# Fitting a nanobody to an acyl-CoA thioesterase

The surface this nanobody covers belongs to an acyl-CoA thioesterase from Alphaproteobacteria. It spans a patch of strands and loop with both hydrophobic and polar side chains, plus a neighbouring helix rich in aspartate.

Target sequence: MVKNWIEVYRSIVLPSHCDHLGHMNVRYYAQHFDDGGFQMWDLIGIKQKDLKKGNMGTVVANISIDFINEIKAGQLILIKGGWTNIGKKSATHEQRLFETDSNTLCAKQTTVEVYFDMKKRKPAVFPEDIKNKVKSNLLPSTLL

Starting nanobody: EVQLVESGGGLVQAGGSLRLSCVASGITISNNQVAWYRQPPGNERDWVATIYGKTTAYADSVKGRFTVSRDNAKNTLYLQMNSLEPEDTATYYCWDQDARIWGQGTLVTVSS

Computed backbone of the complex, before any changes:
Amino acid sequence: MVKNWIEVYRSIVLPSHCDHLGHMNVRYYAQHFDDGGFQMWDLIGIKQKDLKKGNMGTVVANISIDFINEIKAGQLILIKGGWTNIGKKSATHEQRLFETDSNTLCAKQTTVEVYFDMKKRKPAVFPEDIKNKVKSNLLPSTLL
Amino acid sequence: EVQLVESGGGLVQAGGSLRLSCVASGITISNNQVAWYRQPPGNERDWVATIYGKTTAYADSVKGRFTVSRDNAKNTLYLQMNSLEPEDTATYYCWDQDARIWGQGTLVTVSS
Repeated sequence: MVKNWIEVYRSIVLPSHCDHLGHMNVRYYAQHFDDGGFQMWDLIGIKQKDLKKGNMGTVVANISIDFINEIKAGQLILIKGGWTNIGKKSATHEQRLFETDSNTLCAKQTTVEVYFDMKKRKPAVFPEDIKNKVKSNLLPSTLL
Repeated sequence: EVQLVESGGGLVQAGGSLRLSCVASGITISNNQVAWYRQPPGNERDWVATIYGKTTAYADSVKGRFTVSRDNAKNTLYLQMNSLEPEDTATYYCWDQDARIWGQGTLVTVSS
């Protein structure tokens, strides 16, 4: 089955998310992408609570955000996510944020997450089952 | 323990109605963004409706048929589903975005 971009976050933009000009503040872009990032794992069957039981987790090693169009109070936003790379200790995903009425791309984030041993406080190699779940969900290059 | 528990699912004939409930415990949902999602058999989870403060939003496929609401005194999220169609058949989940927690889901089956 060819994997595609998938919804990871949806929100109504409140006036309290916006500056005095009515535009969504940059910190709420980061917050929304972080919420979507949590969903990236959950939607492929990797529950953070299960990792925690094994003293494991994922930690963000890098974020890059491109701001493309402004977002205003009252708009509905949608973030679609996709896995773009899997390595021994790290995985990369991209999220794209849209304003839904116009279907306008407003921002995108690339995130590198690292598999982490919480007791040893060190990066760790992904177990094969986790690596395979990410690998089977990689976006084809034609959708990038 | 923090949890969301859905109820009210079942078998209903096309054209019928159901009201789903999602009771929150261990958290207060009144000021959170809370939503209904559904997962049709063999398919991915789809957004249905969101309530955030007094503002609501709906997927195009359910507009005019479904109503999301919240009773803050009962700490409960509702989904009123009218004019049900066979394509509404799915497991319905409630989601609290601020707490990052899903309910266990309640199955709705709409027969033709």

All structures and binding outcomes here come from computation, not experiment. Numbering runs sequentially along each chain, without an antibody numbering scheme. Every substitution is in the nanobody, and each mutant is built on and compared with the current lead, initially the starting design.

## The CDR1, CDR2 and CDR3 loops

The first mutant pairs Q33->E in CDR1 with Y52->F in CDR2, and predicted affinity decreases. It adds a negative charge and removes a hydroxyl, but neither it nor the starting design can be placed reliably on the target, so contacts cannot explain the result.

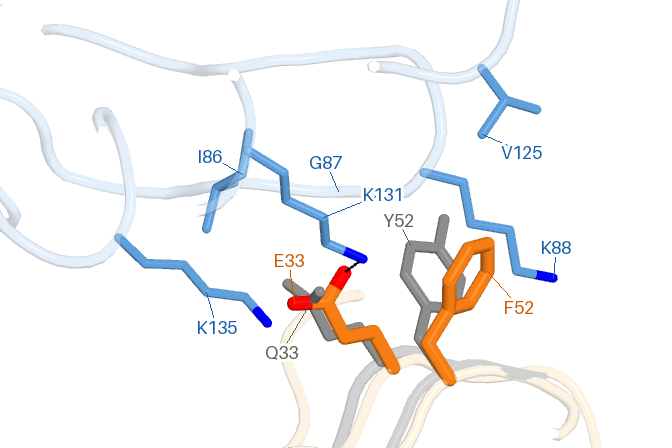
Q33->E and Y52->F, with the old binder overlaid on the new pose, old side chains in gray, new ones in orange, and target residues including K88, K131 and K135 in blue. The close-ups each come from a single predicted structure, whose polar contacts are dashed; the description keeps to bonds found in a majority of the models.

With R100->Y in CDR3, predicted affinity decreases. A positive side chain gives way to a neutral aromatic one, and the binding mode remains uncertain.

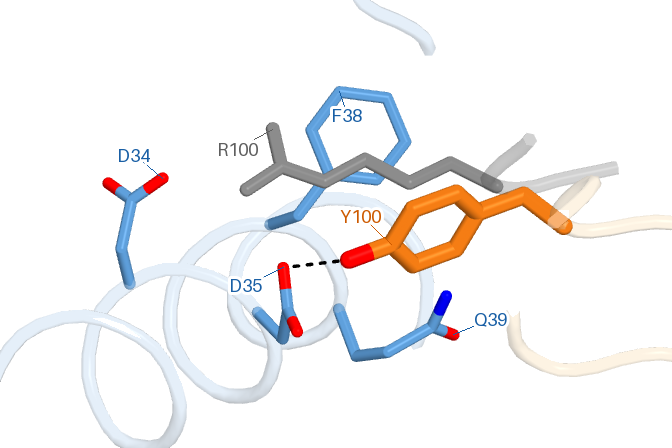
R100->Y with target D34, D35, F38 and Q39.

A57->V in CDR2 also lowers predicted affinity. Valine adds branched bulk, though there is no dependable model of what it meets.

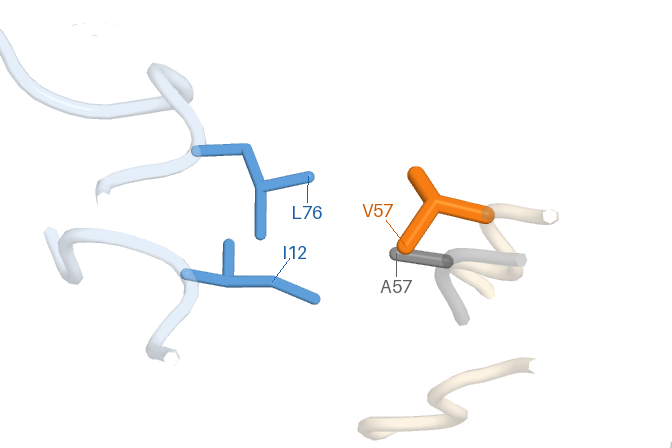
A57->V with target I12 and L76.

Combining Y52->N with R100->K brings a decrease in predicted affinity. One substitution removes a ring and the other reshapes a positive charge. The placement is still unresolved, and neither can be blamed individually.

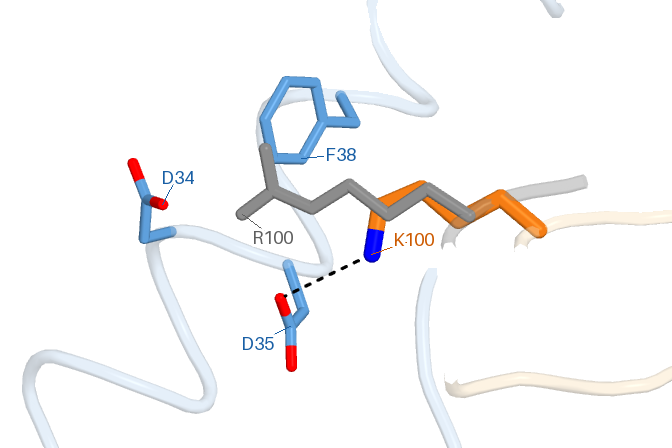
R100->K with target D34, D35 and F38.

Q33->R decreases predicted affinity. Putting a positive charge in CDR1 yields no trustworthy complex to interpret, and the starting design remains the current lead.

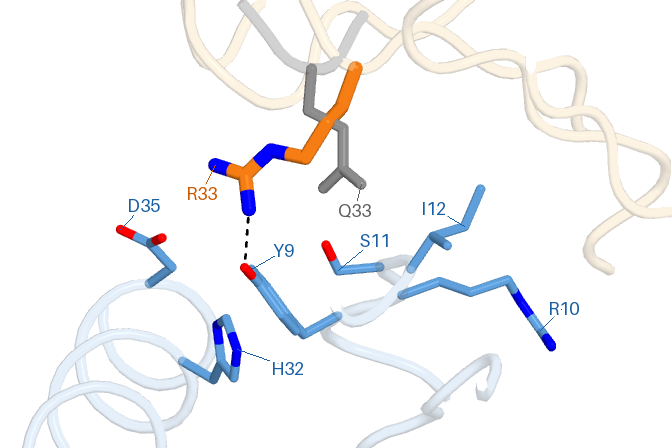
Q33->R with target Y9, R10, S11, I12, H32 and D35.

## CDR3 and the acidic helix

With Q97->N in CDR3, predicted affinity increases, and this mutant becomes the current lead. The nanobody now adopts a well-defined position, where N97 hydrogen-bonds to target Y9 and D35 and rests against that tyrosine. Asparagine keeps glutamine's amide on a chain one methylene shorter, which plausibly puts it at a better distance from these partners.

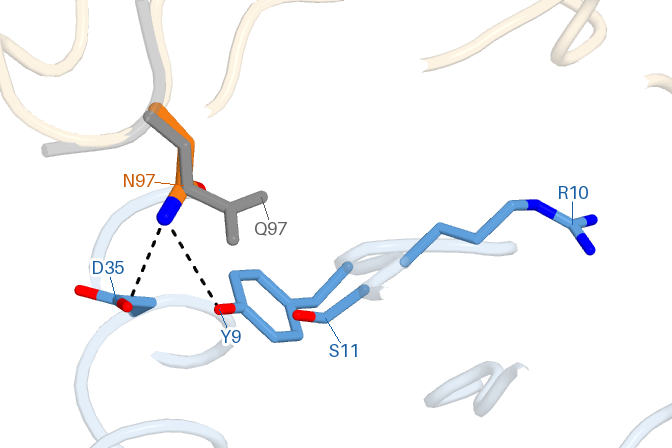
Q97->N with target Y9, R10, S11 and D35.

R100->N causes a large decrease in predicted affinity. In the current lead, R100 forms salt bridges with target D34 and D35 and lies against target F38. Asparagine has neither the charge nor the reach to do the same, which probably explains why the mutant has no settled binding mode.

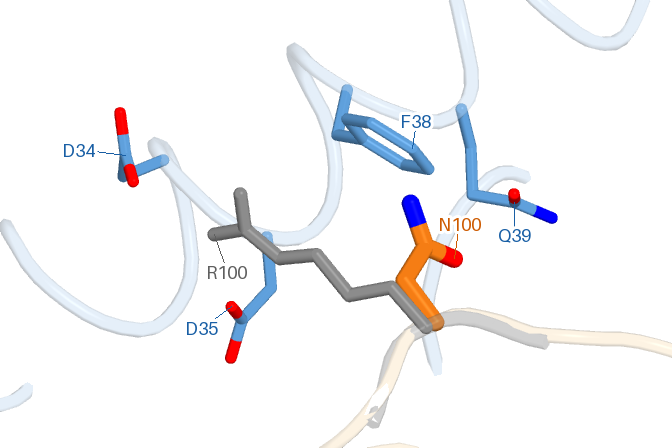
R100->N overlaid on the earlier design's pose, with target D34, D35, F38 and Q39.

When R100->K is made alone, predicted affinity decreases. The placement again becomes uncertain, so positive charge seems insufficient. Arginine's flat guanidinium can donate hydrogen bonds to neighbouring carboxylates while offering a face to an aromatic ring, a combination that lysine's amine imitates poorly.

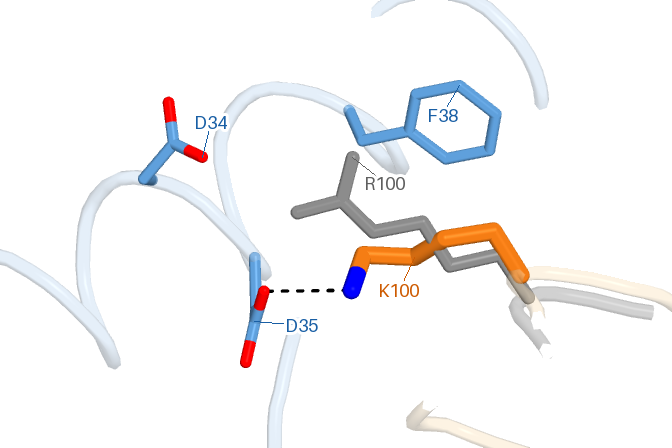
R100->K with target D34, D35 and F38.

## CDR2 and the hydrophobic strand patch

A57->G increases predicted affinity and is carried forward. Alanine sits against target I12 and L76, whereas glycine only grazes them, and the nanobody's framework W47 loses its contact with target L76. Reduced contact does not explain a gain by itself. Perhaps removing the methyl group relieves crowding or lets the backbone relax.

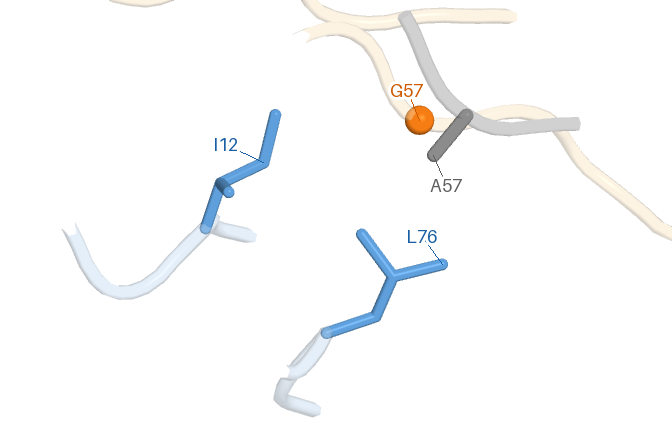
A57->G with target I12 and L76.

Next door, T56->I raises predicted affinity and joins the current lead. Both threonine and isoleucine only brush target I12, while the nanobody's W95, over in CDR3, gains a contact with target Q39. The benefit may therefore be indirect, through a small change in how the nanobody sits.

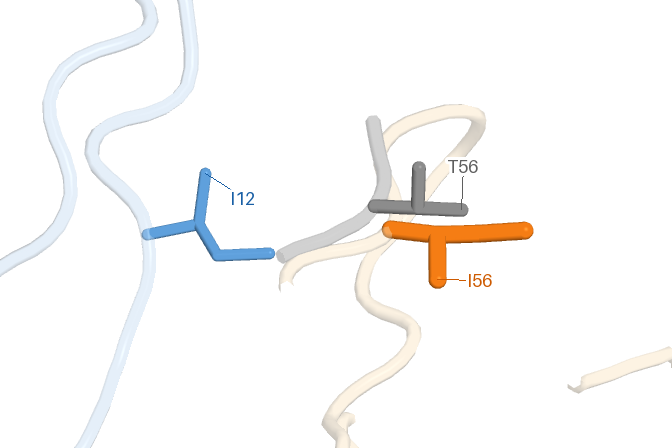
T56->I with target I12.

For T55->G together with R100->A, predicted affinity decreases sharply. The pair removes the threonine that touches target I12 and the arginine that bridges target D34 and D35, leaving no reliable complex. The other R100 mutants make the arginine a likely cause, but the glycine's share is unknown.

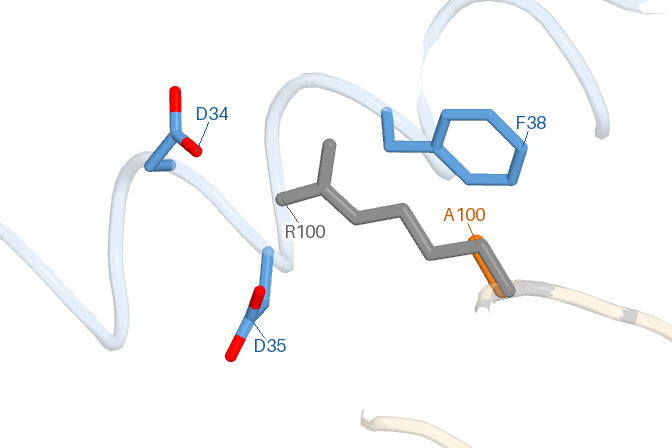
R100->A overlaid on the earlier design's pose, with target D34, D35 and F38.

Y52->V with T55->L gives a large increase in predicted affinity, and both are kept. Y52 lies against target L14 and H17, while the smaller valine nestles against target I12 and L14. Leucine at 55 preserves threonine's contact with target I12 using a wholly nonpolar side chain.

Elsewhere, the nanobody's Q33 trades packing against target S11 for a hydrogen bond to the backbone of target R10, and its W47 regains target L76. Aliphatic side chains seem to suit this aliphatic patch and may seat the neighbouring residues better, although the credit belongs to the pair.

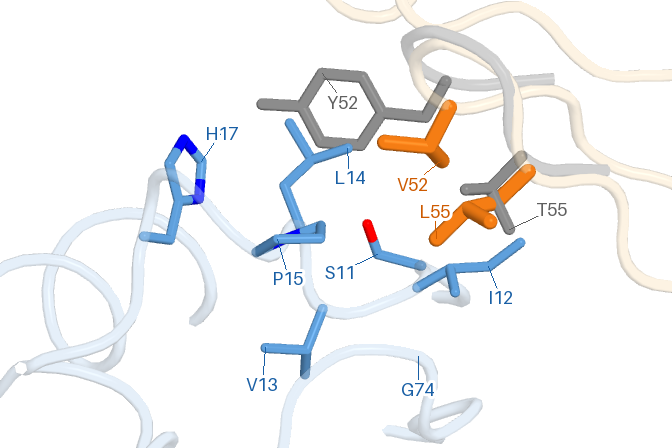
Y52->V and T55->L with target residues including S11, I12, L14 and H17.

## Across the strand patch, the helix and the rim

Making G57->Q and I101->V together decreases predicted affinity greatly. Glutamine presses against target I12 and L76, where glycine only skims I12, and valine loses the faint contact of I101 with target K49.

The nanobody's Q33 shifts toward target S11 and I12, gaining a hydrogen bond to the I12 backbone but losing those to target Y9 and the R10 backbone. Its W95 also comes off target F38. Bulk at 57 may push the interface out of register, which would fit glycine outperforming alanine and alanine outperforming valine, but this mutant does not isolate it.

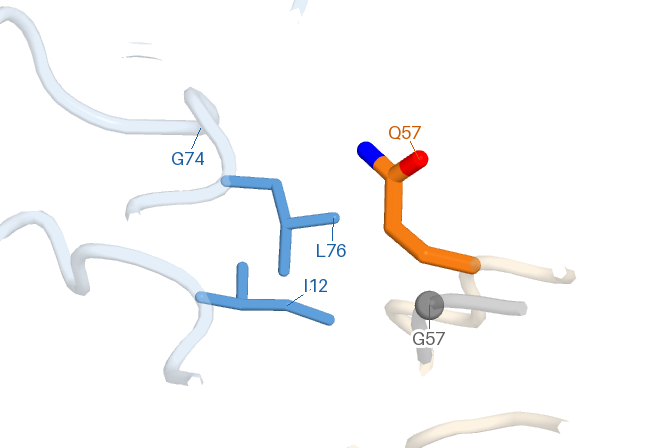
G57->Q with target I12, G74 and L76.

R100->Y, now made on the current lead, produces a steep decrease in predicted affinity. Tyrosine could in principle stack against target F38, but it cannot replace the salt bridges to target D34 and D35, and the binding mode is no longer well defined.

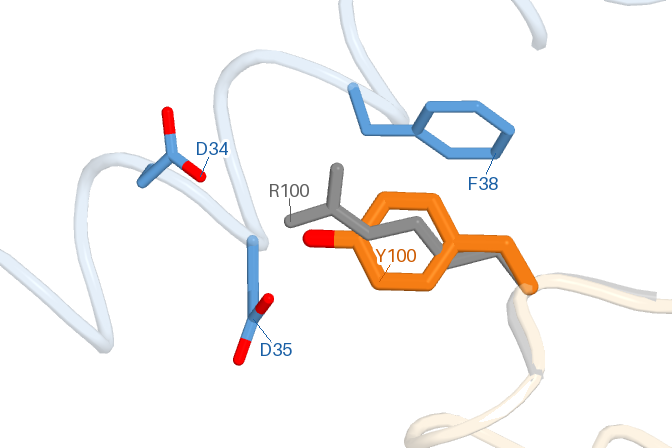
R100->Y overlaid on the earlier design's pose, with target D34, D35 and F38.

With T50->A and the reversion V52->Y, predicted affinity decreases by a wide margin. T50 lightly touches target R10 and I12, and alanine retains only the latter. Tyrosine leaves target I12 for its former arrangement against L14 and H17, while the nanobody's L55 picks up target L14.

The nanobody's Q33 returns to packing against target S11 and loses its bond to the R10 backbone. This reverses the shift seen when valine comes in, suggesting that size at 52 affects how CDR1 meets the strand. T50->A may contribute too.

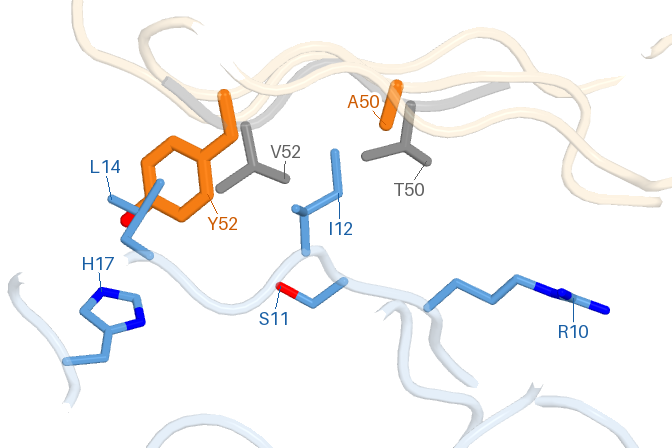
V52->Y and T50->A with target R10, S11, I12, L14 and H17.

I101->L leaves predicted affinity essentially unchanged, so the current lead keeps isoleucine. The marginal contact with target K49 disappears and leucine finds no steady replacement, which suggests that this contact matters little.

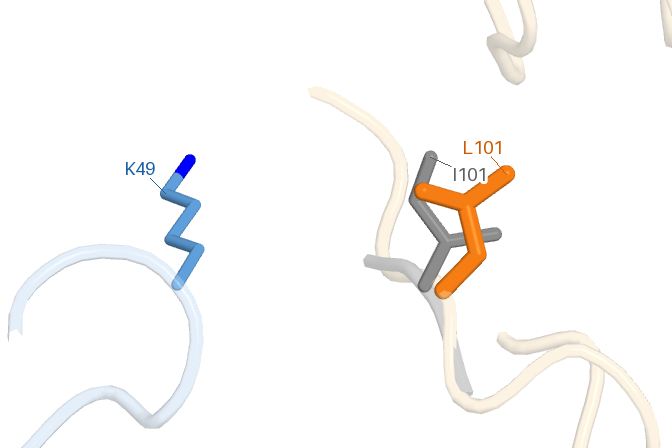
I101->L with target K49.

After L55->W, predicted affinity decreases. Tryptophan keeps leucine's contact with target I12 and extends to target L14 and G74, so lost contact is not the explanation. The rigid indole may simply fit the patch less comfortably.

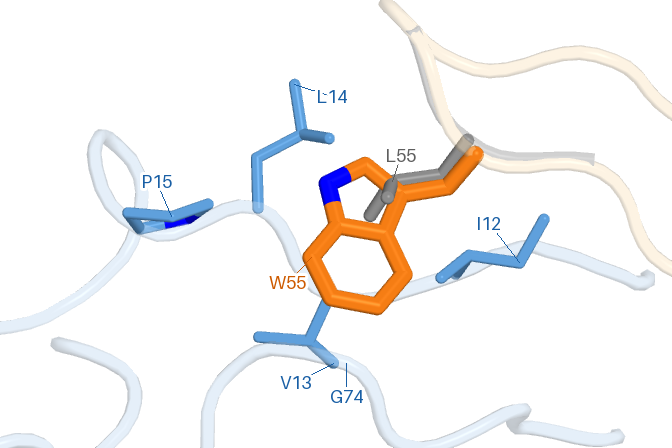
L55->W with target I12, V13, L14, P15 and G74.

N97->E leads to a large decrease in predicted affinity. In the current lead, N97 hydrogen-bonds to target D35, while the mutant cannot be positioned with any certainty. Glutamate restores glutamine's extra length and replaces the donor amide with a negative charge, which the acidic helix probably repels.

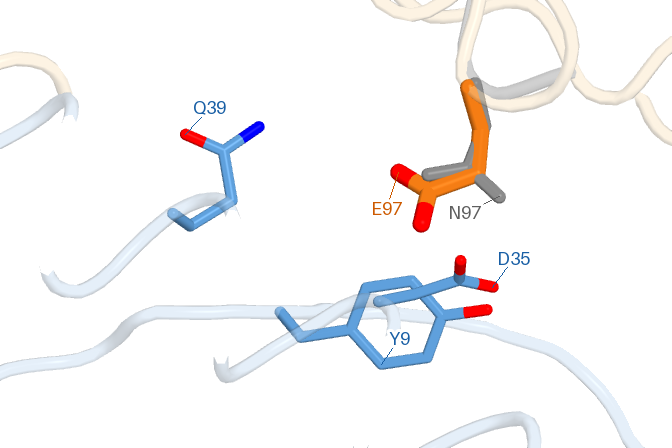
N97->E overlaid on the earlier design's pose, with target Y9, D35 and Q39.

## The whole interface

The best design carries Y52->V, T55->L, T56->I, A57->G and Q97->N. Its predicted affinity is far above that of the starting nanobody, and its interface is modelled with confidence.

Final nanobody: EVQLVESGGGLVQAGGSLRLSCVASGITISNNQVAWYRQPPGNERDWVATIVGKLIGYADSVKGRFTVSRDNAKNTLYLQMNSLEPEDTATYYCWDNDARIWGQGTLVTVSS

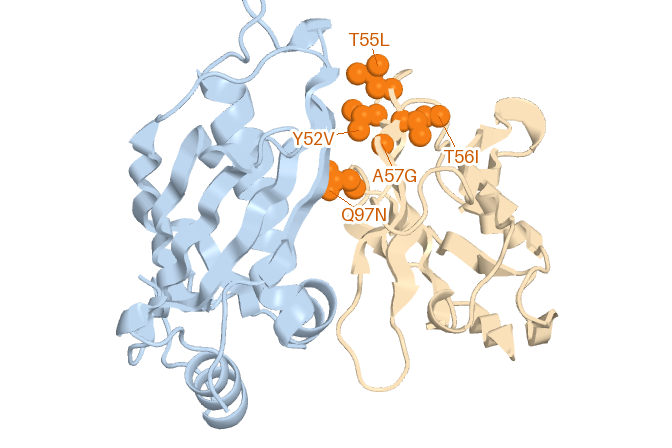
The whole final complex, with the target in pale blue, the nanobody in pale orange and side chains that differ from the start as orange spheres.

At the target's acidic helix, the predictions favor arginine at nanobody position 100, bridging target D34 and D35 beside F38, and a short neutral amide at 97 to bond with target D35. Every mutant that replaces R100 fares worse, even with lysine, and glutamine and glutamate both trail asparagine at 97.

Over target I12 and L14, the predictions favor modest aliphatic side chains, with valine at 52 and leucine at 55 as a pair, followed by isoleucine at 56 and glycine at 57. The nanobody's Q33 supplies a neutral amide that hydrogen-bonds to target Y9, S11 and the R10 backbone.

Other nanobody residues support the modelled interface but are never varied. W47 lies against target R10 and L76, W95 meets target F38, and W102 hydrogen-bonds to target D42. Framework R45 forms a salt bridge with that same aspartate, though it sits near the like charge of target K47.

The predictions argue against giving up R100, placing an acid at 97, or crowding the strand patch with large side chains at 52, 55 or 57. On this surface, a side chain that touches more of the target can still lower predicted affinity.